# Side-chain changes in a minibinder designed against lactaldehyde reductase

The target was lactaldehyde reductase (propanediol oxidoreductase) from Enterobacterales, an enzyme that interconverts lactaldehyde and 1,2-propanediol.

Target sequence: MALGQYVAGMGFSNVGLGLVHGMAHPLGAFYNTPHGVANAILLPHVMRYNADFTGEKYRDIARVMGVKVEGMSLEEARNAAVEAVFALNRDVGIPPHLRDVGVRKEDIPALAQAALDDVCTGGNPREATLEDIVELYHTGLVNALM

The site was mostly helical. It included a hydrophobic patch (L43, I61, V64, M65, V85, L88), an adjoining stretch from D91 to I94, and a more polar region around H21 and H35, near L17.

Starting binder sequence: SSKLEKIIIKAVRFVLFLLDFIVDAADEEEVEELLDAYLARLDDLLGDPDDPEVREAKRELKKARRYVRKRRSR

Here is the predicted structure of the unmutated complex.
């Protein structure tokens, strides 16, 4: 069991916003992307990445966003939270993919290294590796809204 | 308008709930930036500022922003 899963029961204060920040910041430097838009695009992907390390917190997120979460398994509640954020992004008109804000596939290695340098100091509930961050950028680049 | 009200309530509840996770000033700035992005997109969706329902929705979003800012300063 990864250390990050053990910490998730205690680490609700570290919901993964540090990794969102670390991944969003290079987008401003490379593409002049507004920070809030980059944060919004990346957030549900990073939430999915961290989900198993957040205890029951995502059930609470889904509940405050209007999902009836009583009776859901932990996995179901976590998925509902992530889906609710994707849905909120769609409803408010956030661009759905990183490519929609100019991110290029060939820049991902450099973007991921810059993000890793930030996330190592941010206290993310799940330990992020360079490979994980590369995969997150690829997922955000082309993955359709769920 | 009740559709837009639901969207605003979801955005506000989500942002306020994320603040309960925050222990770090950088994370608070990210939540404020996320709220600002949602406000900007909702301004685009709401259309004519002369519509009373649009004005009310924008006031609710501004209240949420002030609350987030006030919480950061505590």

The 74-residue binder met this site with its first two helices, while the third faced no steady partner at the positions examined. All structures and changes in binding described here were computed, not measured. Each mutant was built on and compared with the baseline, the best design up to that point.

## 1. K10F

The K10F change was predicted to hurt binding severely. Binder K10, in helix 1, had only grazed target M65, L88 and D91, and the mutant could not be placed reliably on the target. A rigid aromatic ring may fit this edge of the patch less well than a flexible lysine.

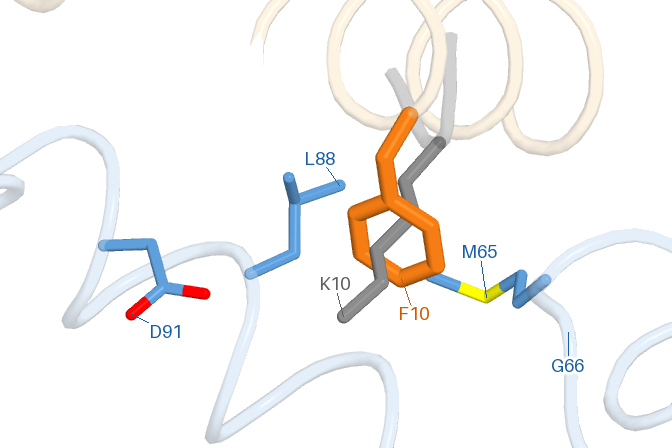
K10F laid onto the baseline pose near target M65, L88 and D91, with the old side chain gray, the new one orange and target residues blue. Here and below, any dashes link polar atoms that lie close in one sampled model; the text goes by what most predictions agree on, which may be fewer bonds.

## 2. R65A

The R65A mutant's predicted affinity stayed about level with the baseline. Binder position 65, in helix 3, had no persistent target contact as either arginine or alanine, which probably explains the tolerance. The change was not kept.

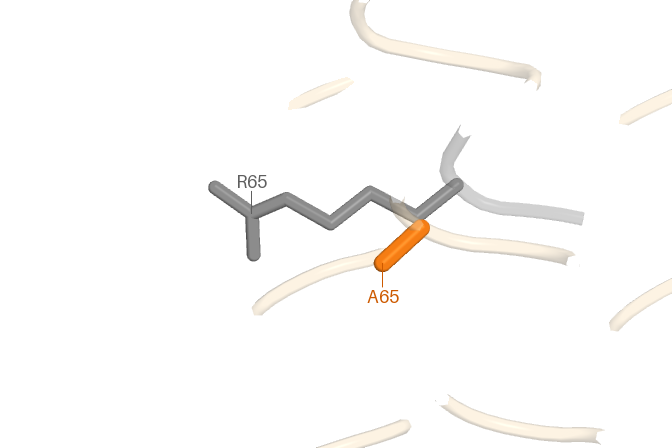
R65A, with no target residue close enough to be drawn.

## 3. V12L+F14L

Predicted affinity for V12L+F14L went down. In binder helix 1, V12 had no regular target partner, whereas F14 had rested against target L43, I61, M65 and V85. No dependable pose emerged. Leucine may have filled the patch less fully, but its effect could not be separated from that of V12L.

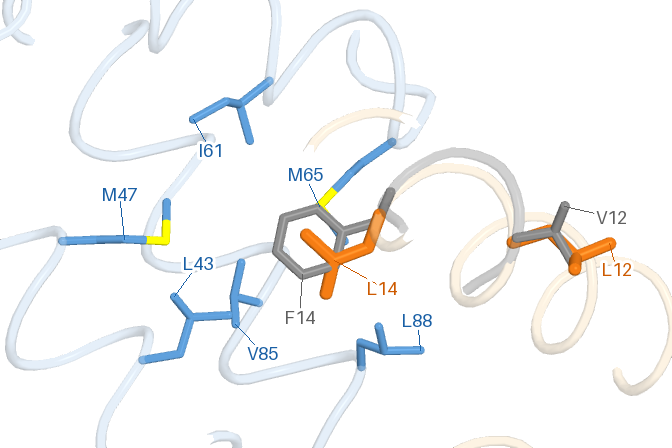
V12L+F14L, with target L43, I61, M65, V85 and L88.

## 4. K3R

The K3R mutant was predicted to bind about as well as the baseline. Binder K3, early in helix 1, had made no lasting contact. Arginine formed a salt bridge with target D91, and binder E30 gained contact with target H35. An exposed ion pair competes with water, which may explain the lack of benefit. The change was not retained.

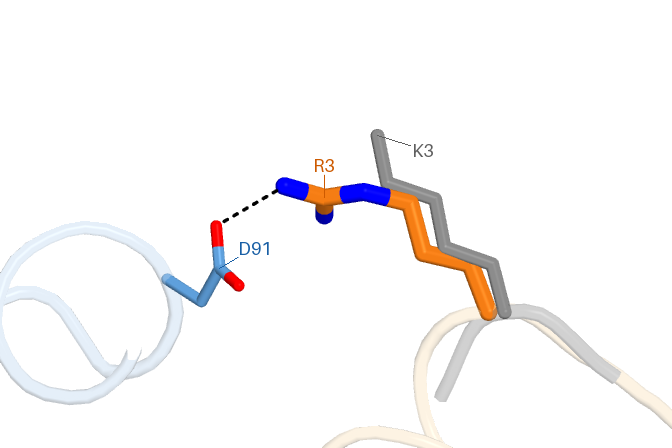
K3R beside target D91.

## 5. F14L+E30D+L61F

In the model, F14L+E30D+L61F weakened the interface. Binder F14 had occupied the hydrophobic patch, and E30, in helix 2, had hydrogen-bonded to target H21. Binder L61, in helix 3, lay outside the interface. Two contacting side chains were thus shortened at once, but the mutant's pose was uncertain and no single cause could be assigned.

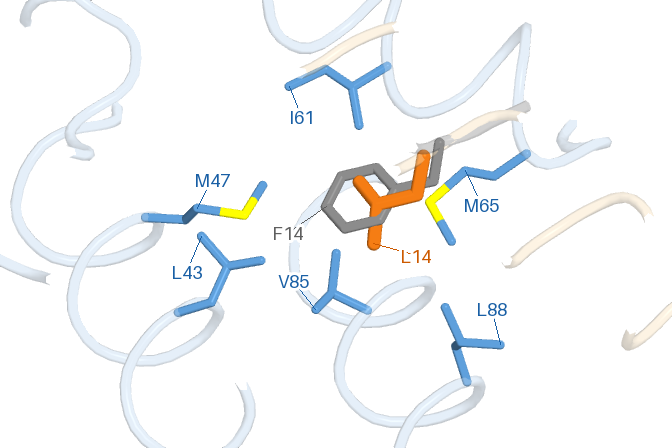
F14L from this mutant, among target L43, I61, M65, V85 and L88.

## 6. E30V+Y38R+L45G

The E30V+Y38R+L45G changes were predicted to hurt binding badly, and no reliable complex was obtained. All lay in binder helix 2. Valine could not reproduce E30's hydrogen bond to target H21. Arginine put a charge where Y38 had covered target L88, V92 and I94 and hydrogen-bonded to N89. Glycine removed the side chain that had touched target V92 and may have loosened the helix.

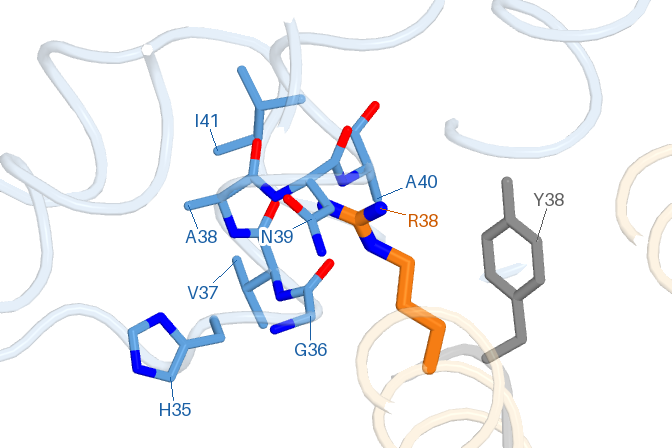
Y38R laid onto the baseline pose, with target H35, G36, V37, N39 and A40.

## 7. A37L

The A37L mutant's predicted affinity fell below the baseline. Binder A37, in helix 2, had sat against target G36, and the leucine version had no well-defined pose. Alanine opposite glycine lets helices approach closely, so the larger side chain probably lacked room.

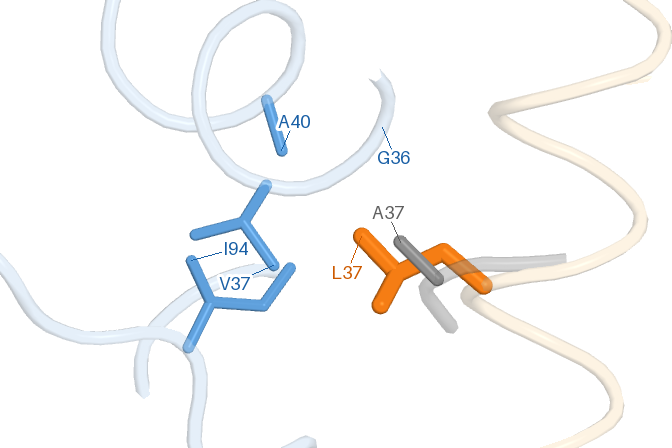
A37L near target G36, V37, A40 and I94.

## 8. F14Y+A37S+R41F

Predicted affinity for F14Y+A37S+R41F dropped sharply, and its placement was unresolved. Hydroxyl groups were added at binder position 14, in the hydrophobic patch, and position 37, against target G36. Binder R41, in helix 2, had lain along target V92 to I94 and hydrogen-bonded to the G93 backbone, which a phenyl ring cannot do. Any of these changes could have contributed.

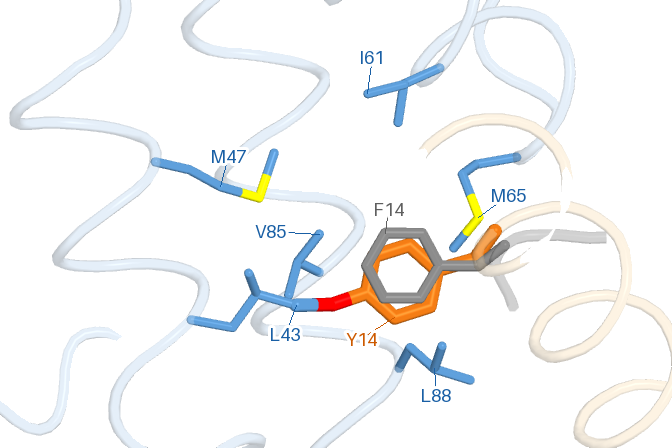
F14Y from this mutant, among target L43, I61, M65, V85 and L88.

## 9. D27L

The D27L mutant was predicted to bind the target better. Binder position 27, in helix 2, touched target L17 both before and after, but a hydrophobic side chain now replaced the carboxylate and probably suited that leucine better. Binder I22 also reached target L17, and E30 gained contact with target H35. This mutant became the baseline.

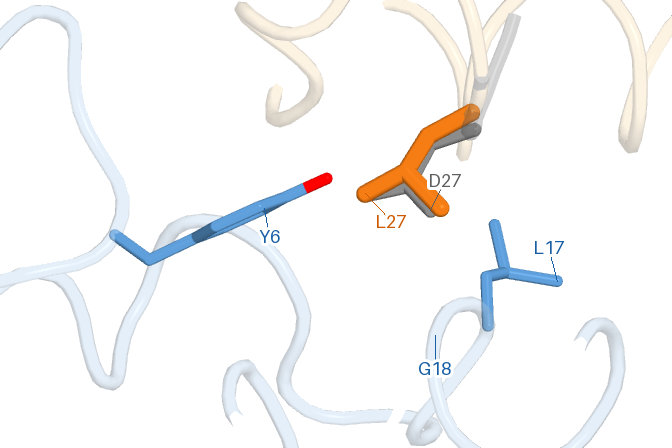
D27L with target Y6, L17 and G18.

## 10. I7M+L34K

In the model, I7M+L34K greatly weakened the interface, leaving no trustworthy pose. Binder I7, in helix 1, had contacted target D91, and L34, in helix 2, had rested on target N39 and A40. Burying a lysine charge there could be costly, although the methionine may also have mattered.

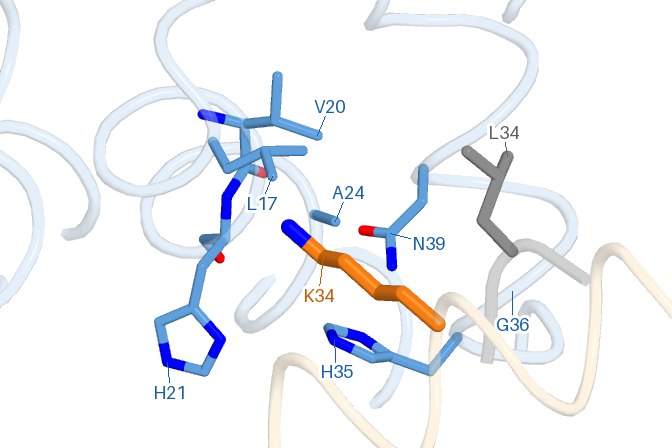
L34K laid onto the baseline pose near target H21, H35, G36 and N39.

## 11. I7H

The I7H change was predicted to hurt binding. Histidine kept binder I7's contact with target D91 and added a hydrogen bond to it, while binder Y38 gained contact with target A40. These gains did not explain the decline. Possibly isoleucine's nonpolar bulk, near target L88 and V92, was worth more than the new bond.

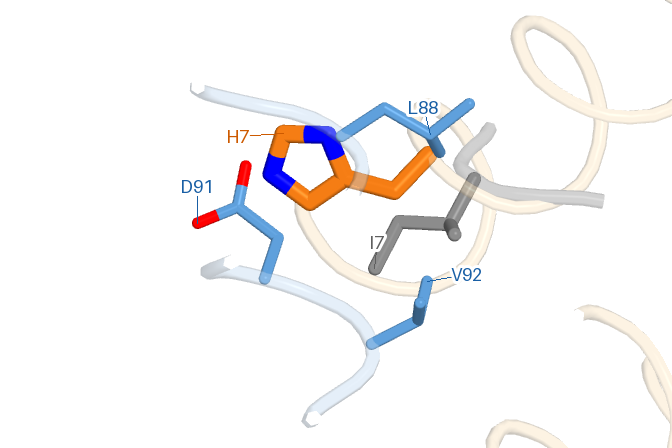
I7H with target L88, D91 and V92.

## 12. D24K+L42R+L45F

The D24K+L42R+L45F mutant's predicted affinity sank far below the baseline. Binder D24, in the loop after helix 1, had only brushed target Y6, while L42 and L45, in helix 2, had both rested on target V92. The mutant could not be docked with confidence. Charge and extra bulk beside that valine were plausible causes, as was the charge reversal in the loop.

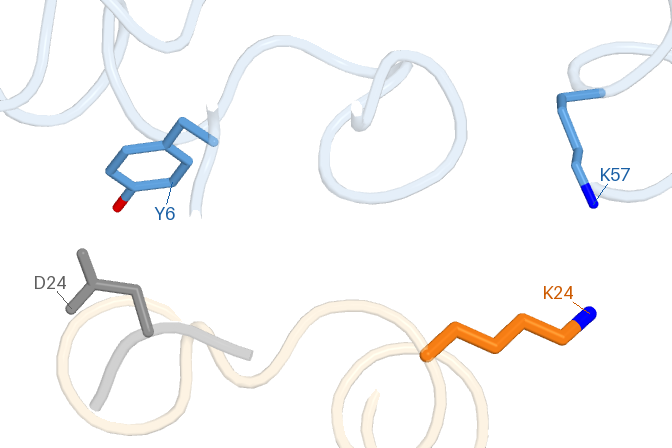
D24K laid onto the baseline pose, with target Y6 and K57.

## 13. I7P+F14V+L34I

Predicted affinity for I7P+F14V+L34I fell steeply, and no reliable pose was found. Proline may have distorted binder helix 1 opposite target D91, valine offered the hydrophobic patch far less surface than F14, and isoleucine altered the shape facing target N39 and A40. Their separate effects were unknown.

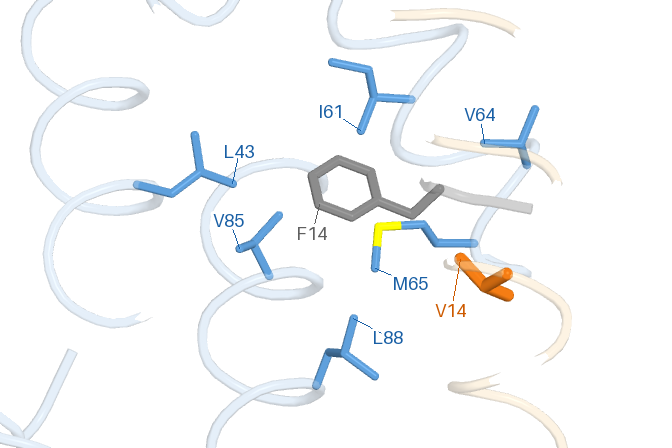
F14V laid onto the baseline pose, among target L43, I61, V64, M65, V85 and L88.

## 14. F21N+V23E

The F21N+V23E mutant was predicted to bind much better. Binder F21, late in helix 1, had leaned on target K57, whereas asparagine hydrogen-bonded to that lysine and touched target F12. In the binder loop, V23 had contacted target F12, but glutamate only grazed target S13. Binder R41 gained contact with target I94, and Y38 lost contact with target V92. Polar side chains appeared to suit this rim, though neither change was tested alone. Both were carried forward.

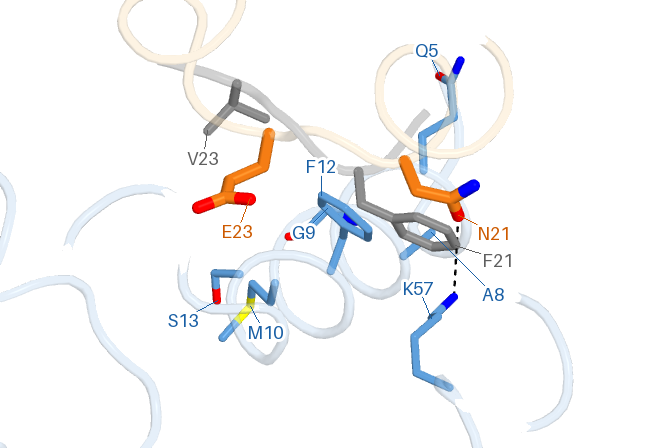
F21N+V23E near target F12, S13 and K57.

## 15. I9R+F17V+E30D

In the model, I9R+F17V+E30D strengthened the interface. Binder position 9, in helix 1, remained without a target partner. Further along, V17 kept F17's contacts with target I61 and V64 but no longer reached the charged K57 and D60. Binder D30 preserved E30's hydrogen bonds to target H21 and H35 while giving up those to N39.

Elsewhere, binder F14 gained target L88, N21 gained target V15, and L27 gained target H21. Binder R41 and L45 lost target I94 and V92, respectively. The shorter side chains may have let the binder settle more closely, although E30D had also appeared in the less favorable mutant 5. All three changes entered the baseline.

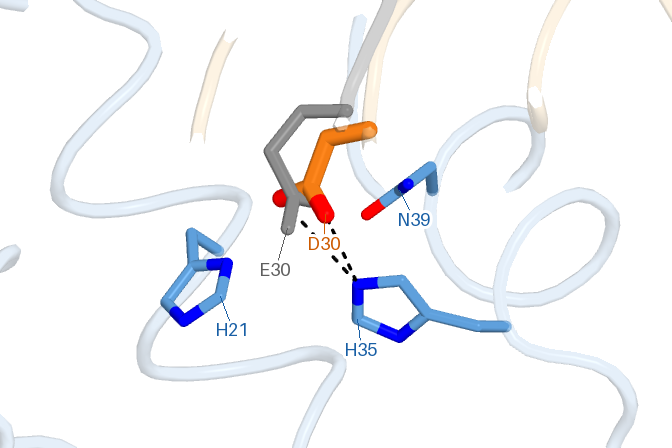
E30D from this mutant, with target H21, H35 and N39.

## 16. K3R+F14L

The K3R+F14L changes were predicted to be roughly neutral for binding. Binder R3 again formed a salt bridge with target D91. Binder L14 kept target M65 and V85 but lost L43, I61 and L88, and binder K10 lost target M65. Meanwhile binder L18 reached target L17, and Y38 hydrogen-bonded to target N89. These gains may have offset the thinner packing, so leucine was tolerable in this setting. Neither change was kept.

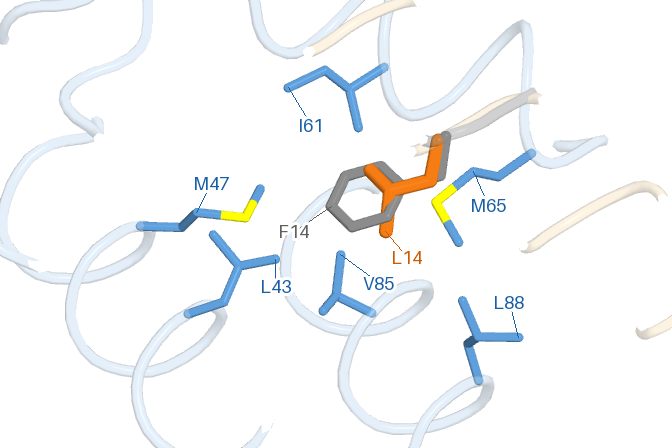
F14L from this mutant, with target L43, I61, M65, V85 and L88.

## 17. F14V+L18V+E23K

The F14V+L18V+E23K mutant's predicted affinity dropped well below the baseline. Binder V14 reached only target M65 and L88. In the same helix, position 18 exchanged target V15 for L17, and K23 touched target S13 where E23 had had no steady partner. Binder Y38, R41 and L45 regained contacts with target N89, I94 and V92, respectively. An underfilled hydrophobic patch was a likely cause, but the other changes could not be excluded.

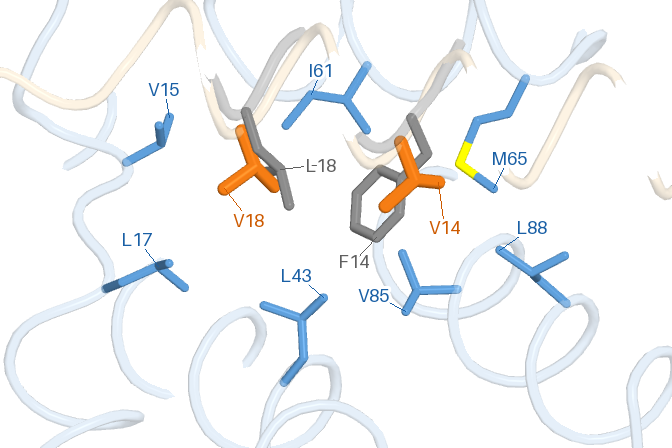
F14V+L18V with target V15, L17, L43, I61, M65, V85 and L88.

## 18. R13G

Predicted affinity for R13G stayed about the same. Binder R13, in helix 1, had lain against target V64 and hydrogen-bonded to its backbone, whereas glycine scarcely reached it. Binder F14 lost target L88, while L18 and L45 gained target L17 and V92, respectively. The arginine's contacts were apparently dispensable or compensated. The change was not adopted.

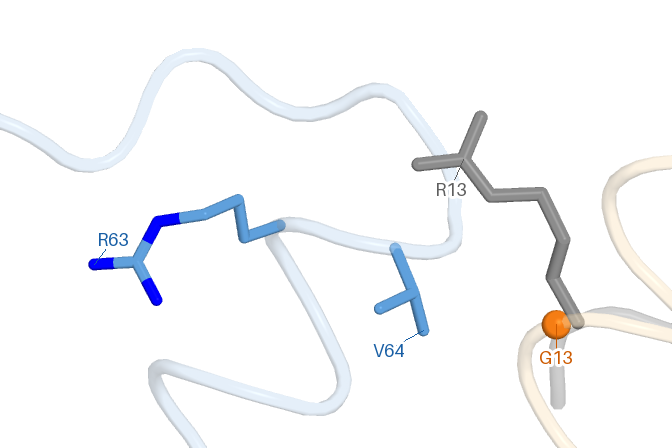
R13G beside target R63 and V64.

## The best design

Mutant 15 was the best design, carrying I9R+F17V+F21N+V23E+D27L+E30D. Its modelled interface was confidently placed, and its predicted binding was far better than that of the starting design.

Final binder sequence: SSKLEKIIRKAVRFVLVLLDNIEDAALEEDVEELLDAYLARLDDLLGDPDDPEVREAKRELKKARRYVRKRRSR

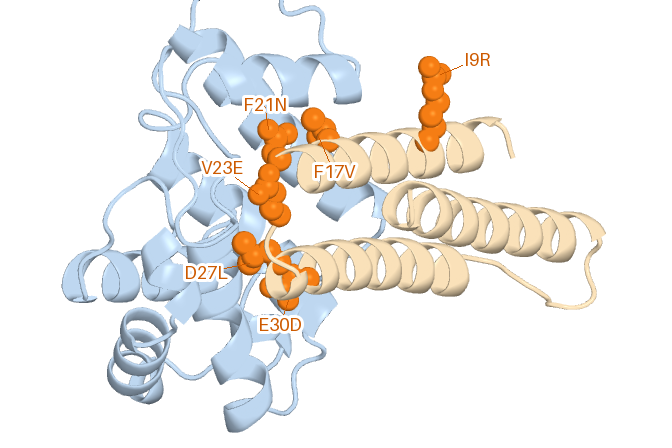
The whole final complex, with the target pale blue, the binder pale orange and side chains that differ from the start shown as orange spheres.

## What the target wants from a binder

The predictions favored a large hydrophobic side chain at binder position 14, filling the patch of target L43, I61, M65, V85 and L88. Phenylalanine covered it most fully, leucine was tolerated in one setting, and valine and tyrosine appeared only in much poorer mutants. This position was never changed alone. On binder helix 2, L34, Y38, R41 and L42 covered target N39 and A40 and the surface from L88 to P95, and combinations that replaced them all lowered predicted affinity.

The clearest single preference was for leucine over aspartate at binder position 27, against target L17. In combination, the predictions also favored asparagine at binder position 21 to bond with target K57, glutamate at 23, valine at 17 against target I61 and V64, and an acidic residue at 30 to bond with target H21 and H35.

They argued against bulk at binder position 37 opposite target G36, phenylalanine at 10 and histidine at 7. Added polar bonds to target D91 brought no predicted gain, so matching each side chain's size and polarity to its surroundings appeared to matter more than adding contacts.